# Fitting a nanobody to a urease accessory protein

The target is a urease accessory protein from Nitrososphaerota. Its site combines strands and loops, with hydrophobic side chains close to charged ones.

Target sequence: MLEVNFPVGNIFLDKEFDDLKNGNFERLKISRIKLEKRILRRKTDRGTDVGLKLDPRVTLRNGDVFEKDDKKIVLEQLPEKVISVRLKTKNMTDVMVLLGHIIGNRHRPISIQREEILFPIQADSEKEIFSKLFSNIITHIEMTIKEQVFYPTSGADLHEH

Starting nanobody: QVQLQESGGGLVQAGGSLRLSCTASGRTSNIRAMGWFRQAPGKDREFVAAIKWKSGTTDNAGSVKGRFTISRDNAKNTVYLQMNSLKPEDTAVYYCAAGKVLLVTDESFYDYWGQGTQVTVSS

Modelled complex:
């Protein structure tokens, strides 16, 4: 078992790893929920048995690079099903507030982008459930199911654009 | 296994400039970042500036942004801290540090430390 405690950097944040994207590395695939764990054991896509025992100073992030025993391991957050809710017209502040309220009442994290809210689901059947919850505003929105890496929006992310 | 040699500290009047140097020797091939920290009397040591060795990307503490510039000479394994528009609150012992990871603002991720050089800014 290859034990790692903290990353040397991140493939998305550090230009030092631009060459790694074309090089020899292993992928450690982890779901978004598992990124909050501090102790994990997983095999890479090449079968390397990796033990993560995270230093208290760090949390796992998509793209974190670990190095041990001449191996380079990149943490890869798995895509998950999300519902994308898009506004059909601009400047529908009331609709956006209602969307956030309804999704929040279901205890789902959200990702907020221009005229679009994304939130994770477990099954395609949840689209019908949320369609009913959004019934008062359904004519103002389009709902689609996508599969993608999901990043929740935090208060810090809203201050700039 | 890495030794850091600092130089360039001293006494300077407010508004003046100093240039600190730090040369790394020994087994430097694993160094990913070098930086400067400072400690004023009675205060905790704080981040000043860092440079990522391969890319040359820099990071500066907000309190010194626009006044201090970190740079490097890769051939000499040396980093420099150019300190301009010095203020009395910049008075501190300045420490050079080197680390094996790109987490550059937290002193706990630096593996090697110099002995420090005193910078005193008179009013």
């Amino acid at each position: 078992m290859l034990e790692v405690n903290f990353p040397v950097g991140n493939i998305f944040l550090d230009k030092e790893f631009d060459d790694l994207k074309n090089g020899n590395f292993e992928r450690l695939k982890i779901s978004r929920i598992k990124l909050e764990k501090r102790i994990l054991r997983r095999k890479t896509d090449r079968g390397t048995d990796v033990g993560l025992k995270l230093d208290p100073r760090v949390t796992l992030r998509n793209g974190d690079v670990f190095e041990k025993d001449d191996k380079k391991i990149v943490l890869e957050q798995l895509p998950e099903k999300v519902i994308s809710v898009r506004l059909k017209t601009k400047n529908m502040t009331d609709v956006m507030v209602l969307l956030g309220h309804i999704i929040g009442n279901r205890h789902r994290p959200i990702s907020i982008q221009r005229e679009e809210i994304l939130f994770p689901i477990q099954a395609d059947s949840e689209k019908e459930i949320f369609s009913k919850l959004f019934s008062n505003i359904i004519t103002h929105i389009e709902m689609t199911i996508k599969e993608q890496v999901f990043y929740p929006t935090s208060g810090a992310d809203l201050h700039e654009h | 296994q890495v030794q850091l040699q600092e130089s360039g500290g001293g006494l300077v009047q407010a508004g003046g400039s100093l240039r600190l140097s730090c040369t790394a020797s020994g087994r430097t091939s694993n160094i990913r970042a070098m930086g400067w920290f400072r400690q004023a009397p009675g205060k905790d040591r704080e981040f000043v500036a860092a440079i990522k060795w391969k890319s040359g990307t820099t990071d500066n503490a907000g309190s010194v942004k626009g006044r201090f510039t970190i740079s490097r000479d890769n051939a000499k394994n040396t980093v420099y801290l150019q300190m301009n528009s010095l203020k009395p609150e910049d008075t501190a012992v300045y420490y050079c540090a080197a680390g094996k990871v790109l987490l550059v603002t937290d002193e706990s991720f630096y593996d090697y430390w110099g002995q420090g050089t005193q910078v005193t800014v008179s009013s």

All structures and binding outcomes here are computed predictions, and none comes from an experiment. Numbering is sequential along each chain, without an antibody scheme.

Target V8, G9, N10, D64 and E67 lie in strands, while F6, P7, L13 through F17, R57 and V58 lie in loops. Each variant mutates the template, meaning the best nanobody so far, and is compared with it.

## CDR3 and the neighbouring CDR1

Q: What does L102K+F109W, a pair of CDR3 mutations, do to the starting design?

A: Predicted binding is greatly reduced. Binder L102 forms a backbone-to-backbone hydrogen bond with target V8 and rests against G9, D14, E16 and F17. Binder F109 meets target F6, R57 and V58. The variant has no reliable pose. Burying lysine's charge may be costly, but the mutations are not tested separately.

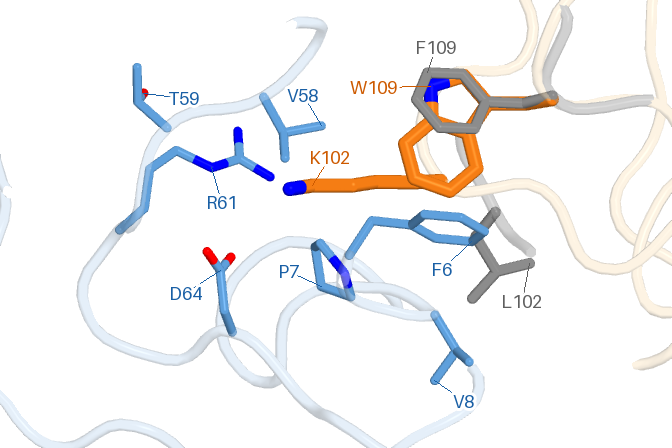
L102K+F109W is overlaid on the template's pose near target F6, V8 and V58, with old side chains gray, new ones orange and target residues blue. Each close-up shows one of several predicted models, with close polar atoms joined by dashes; the discussion ignores those that don't recur across predictions.

Q: How does R32L+L102N fare?

A: It underperforms badly in silico. Binder R32, in CDR1, touches target V8 and forms a salt bridge with E67. Leucine cannot make that bridge, and asparagine puts a polar amide where L102 supplied hydrophobic packing. Either change could explain why no convincing complex emerges.

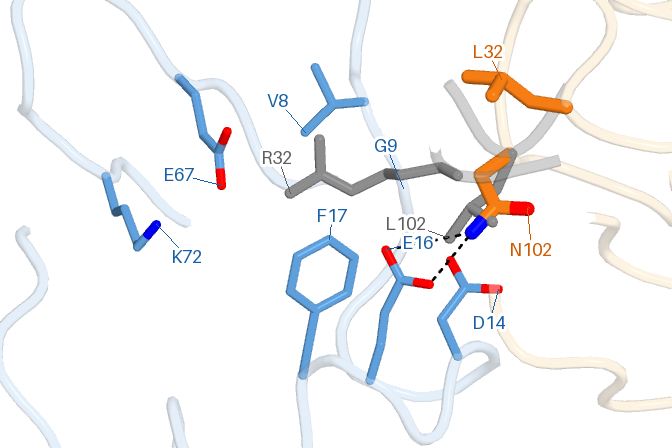
R32L+L102N is shown with target V8, G9, D14, E16, F17 and E67.

Q: What happens with F109R alone?

A: Computed binding goes down sharply, and the nanobody's placement becomes uncertain. The phenyl ring lay against target F6, V58 and R57. Arginine probably suits that hydrophobic patch poorly and brings a like charge toward R57.

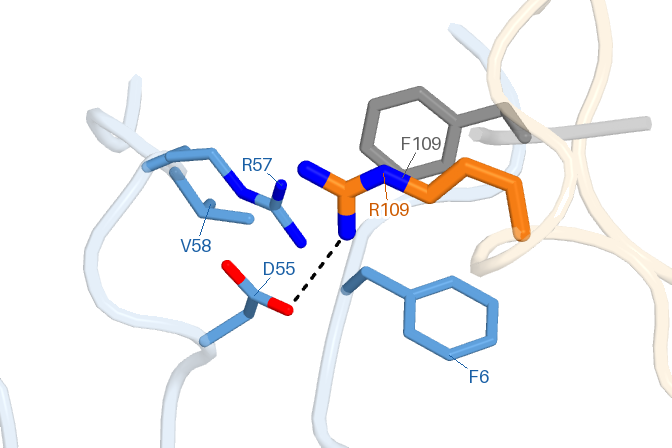
F109R appears beside target F6, D55, R57 and V58.

Q: And the opposite charge, F109D?

A: Predicted affinity is far lower. Aspartate could in principle pair with target R57, but no dependable pose supports this. With both charges disfavored, the likely need is a broad nonpolar surface over target F6 and V58.

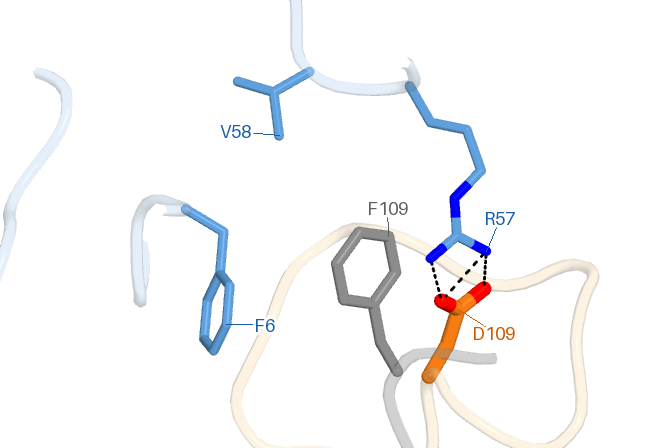
F109D is drawn with target F6, R57 and V58.

Q: What about V101I+F109D?

A: The pair is far inferior by the score. Binder V101, in CDR3, contacts target F6 and V8. Isoleucine adds a little hydrophobic bulk, yet the pose remains unresolved. Since F109D is damaging by itself, this says little about isoleucine.

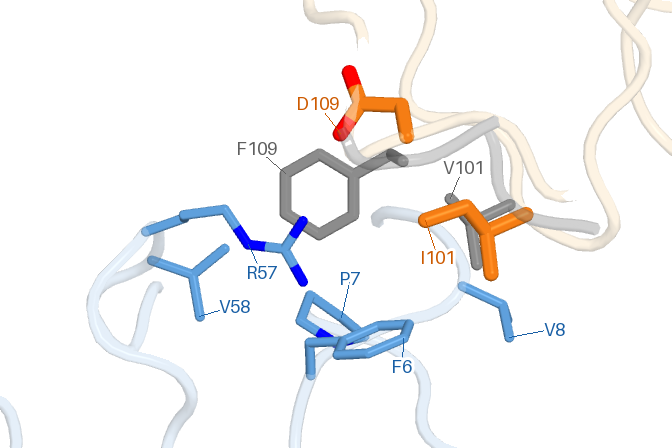
V101I+F109D is laid onto the template's pose near target F6, V8, R57 and V58.

## The charged residues of CDR1 and CDR2

Q: What follows from R32Y?

A: Predicted binding is much reduced, with no trustworthy pose. Tyrosine might cover target V8, but it lacks the positive charge that pairs with target E67. This single mutation suggests that bulk alone cannot replace the arginine.

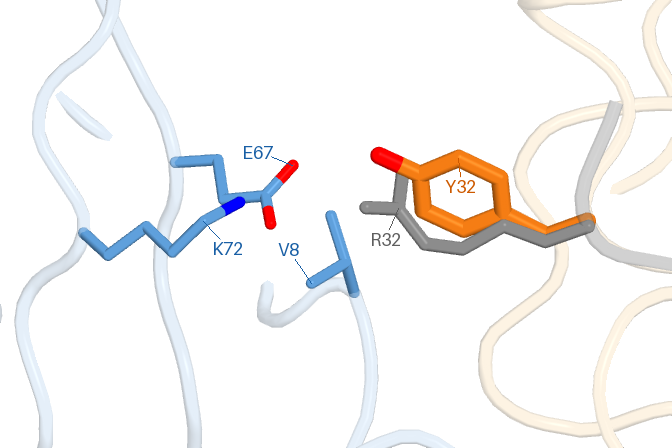
R32Y is superimposed on the template's pose beside target V8, E67 and K72.

Q: How does K52M, in CDR2, compare?

A: Computed binding drops steeply, so the starting design remains the template. Binder K52 forms a salt bridge with target D14 and lies against E16, whereas the variant cannot be placed with confidence. Methionine is similarly long and flexible but neutral, which points to charge as the missing ingredient.

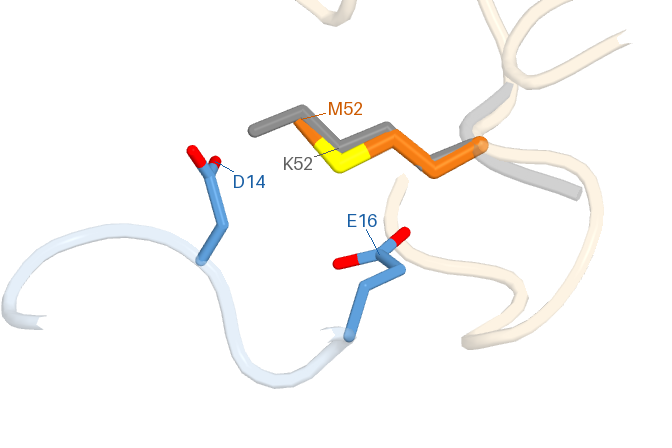
K52M is overlaid on the template's pose with target D14 and E16.

## Along CDR3 and its flanking loops

Q: What does T105L+F109W bring?

A: Predicted binding is improved, and this variant becomes the template. Binder position 105 makes no lasting target contact before or after. W109 keeps the phenylalanine's partners, target F6, R57 and V58, while binder S55 gains a backbone hydrogen bond to target E16. The larger ring may cover the patch more fully, although an indirect contribution from L105 cannot be excluded.

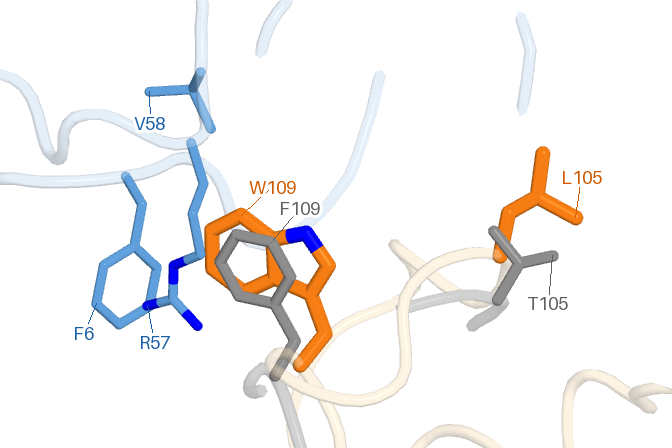
T105L+F109W is shown with target F6, R57 and V58.

Q: Where does R32S+T57S lead?

A: To a far lower predicted affinity, and no credible pose. Binder T57, in CDR2, only grazes target K15, whereas serine at 32 gives up the reach and charge that served target V8 and E67. Losing arginine is the likelier cause, given R32Y, though T57S may contribute.

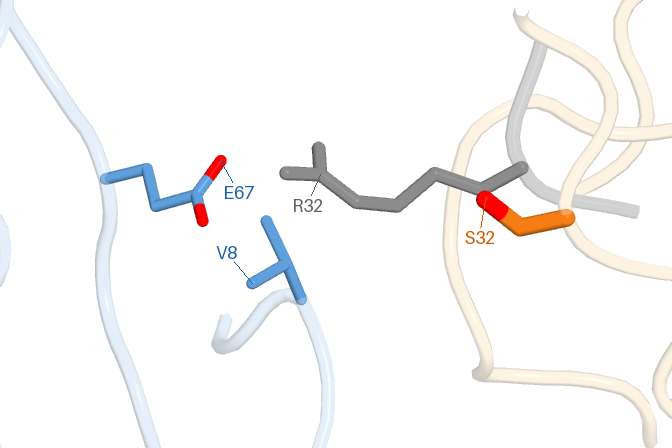
R32S appears with target V8 and E67.

Q: What is the effect of V101T+L103F?

A: It outperforms the template in silico, and both mutations are carried forward. Threonine, shaped much like valine, retains contact with target F6 and V8. Binder L103 merely brushed target P7, but F103 lies across P7, V8 and G9, plausibly because a flat ring fits where glycine leaves the strand exposed.

Elsewhere, binder L102 gains packing against target V8, and binder D111 a salt bridge with target R57. Target E16 loses its packing with binder K52 and its hydrogen bonds with S55. The net gain belongs to the pair, as neither mutation is isolated.

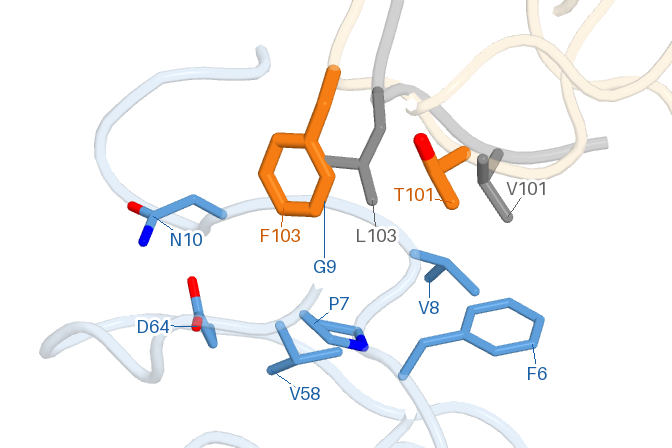
V101T+L103F is drawn among target F6, P7, V8, G9 and N10.

## Around the target's L13 to F17 loop

Q: What does T57Q change?

A: Computed binding goes up, making this the new template. Where threonine hardly reached target K15, glutamine rests against it and hydrogen-bonds to the backbone of L13 and K15. Binder S55 also settles against target E16. The longer side chain seems to deliver its amide to backbone groups beyond threonine's reach.

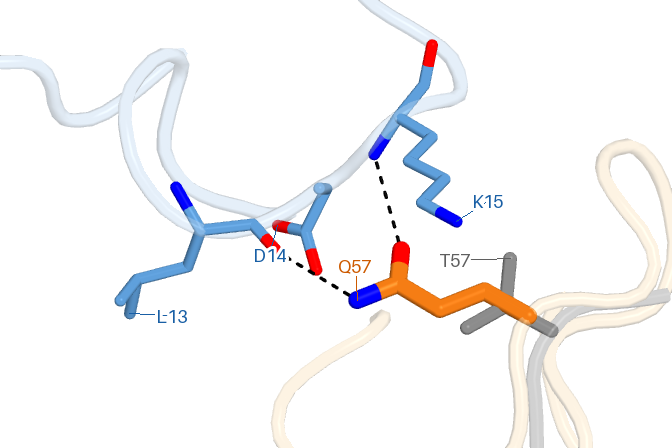
T57Q is shown beside target L13, D14 and K15.

Q: How does L102M+D111Q perform?

A: Predicted affinity is lower. M102 preserves the backbone bond to target V8 and most of leucine's contacts, but loses packing against V8. Binder D111, by now only skimming target R57, becomes a glutamine with no persistent contact. Target R57 also loses binder S108's backbone hydrogen bond and W109's packing, although binder F103 gains contact with target N10. Either mutation could be responsible.

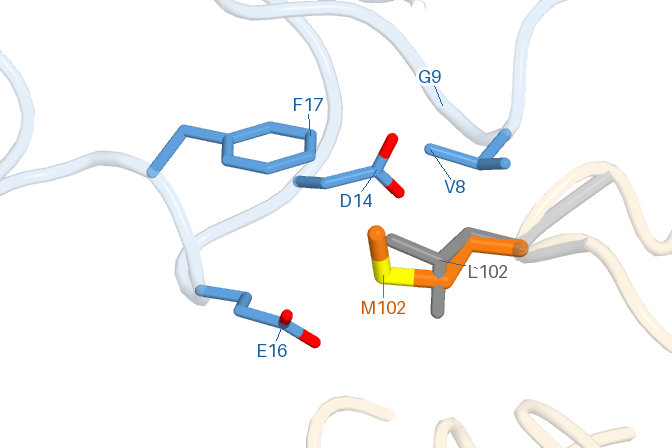
L102M appears among target V8, G9, D14, E16 and F17.

Q: What comes of Q57W?

A: Predicted binding is strongly reduced. Tryptophan finds no stable contact, so glutamine's bonds to target L13 and K15 and its packing disappear. Binder S55 leaves target E16, and a new contact between binder K100 and target F6 does not compensate. A slender polar group apparently suits this loop better than a bulky ring.

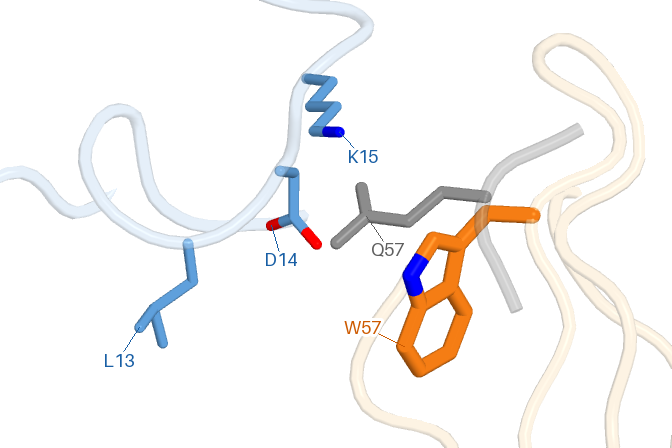
Q57W is drawn with target L13, D14 and K15.

Q: And L102V?

A: It is inferior by the score. Valine keeps the backbone bond to target V8 and still meets D14, E16 and F17, but no longer packs against V8 or G9, presumably because it is shorter. Among other shifts, binder Q57 loses its bond to target L13, while binder R32 loses a salt bridge it had acquired with target E16 and approaches the like-charged K72.

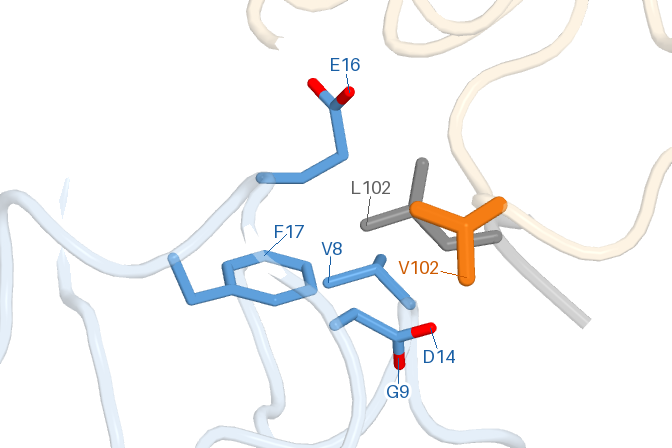
L102V is shown with target V8, G9, D14, E16 and F17.

## The aromatic residues of CDR3

Q: What results from F103R+W109F?

A: Computed binding goes down, and the template stands. R103 trades the ring's packing over target P7, V8 and G9 for a hydrogen bond to the T59 backbone and a salt bridge with D64, close to the positive R61. F109 retains target F6 and R57 but misses V58. The new polar contacts seem not to repay the lost packing and possible repulsion, though the two mutations' shares are unknown.

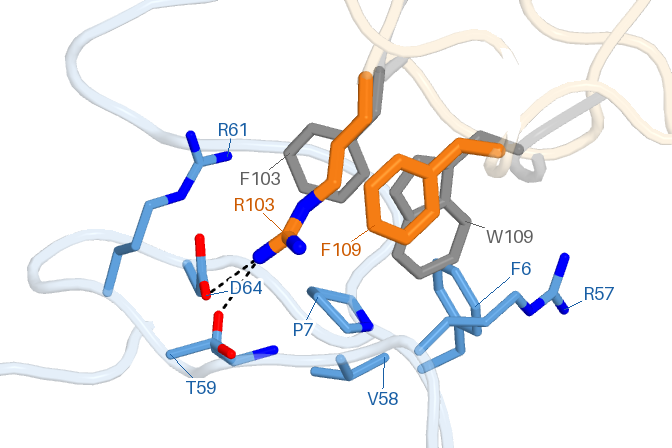
F103R+W109F appears with target F6, P7, R57, V58, T59, R61 and D64.

## The whole interface

The best design carries T57Q+V101T+L103F+T105L+F109W. Its predicted affinity is far higher than the starting nanobody's, and its interface is modelled with confidence.

Final sequence: QVQLQESGGGLVQAGGSLRLSCTASGRTSNIRAMGWFRQAPGKDREFVAAIKWKSGQTDNAGSVKGRFTISRDNAKNTVYLQMNSLKPEDTAVYYCAAGKTLFVLDESWYDYWGQGTQVTVSS

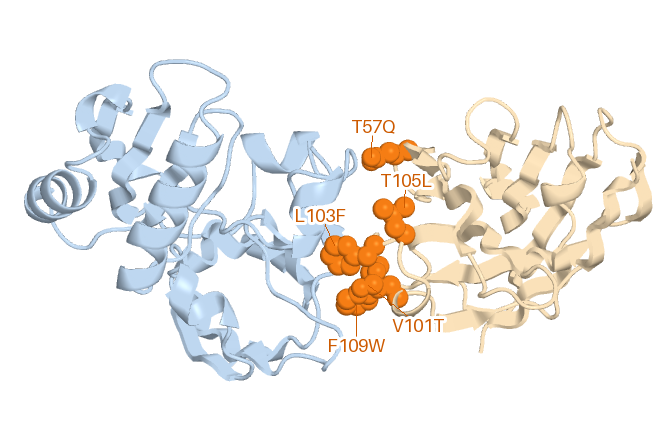
The final complex shows the target in pale blue and the binder in pale orange, with side chains that differ from the start as orange spheres.

The predictions favor a hydrophobic CDR3 centre: leucine at 102, backbone-bonded to target V8, and aromatic rings at 103, over target P7 to G9, and at 109, against target F6, R57 and V58. A small branched residue fits at 101. Support for T101, F103 and W109 comes from paired mutations, and L105 has no evident contact role.

Around that centre, they favor positive charges at binder 32 and 52, facing target E67, E16 and D14, and glutamine at binder 57 to reach the loop backbone. They argue against neutralizing those charges, putting a charge at 109, shortening 102 or making it polar, and placing a bulky ring at 57.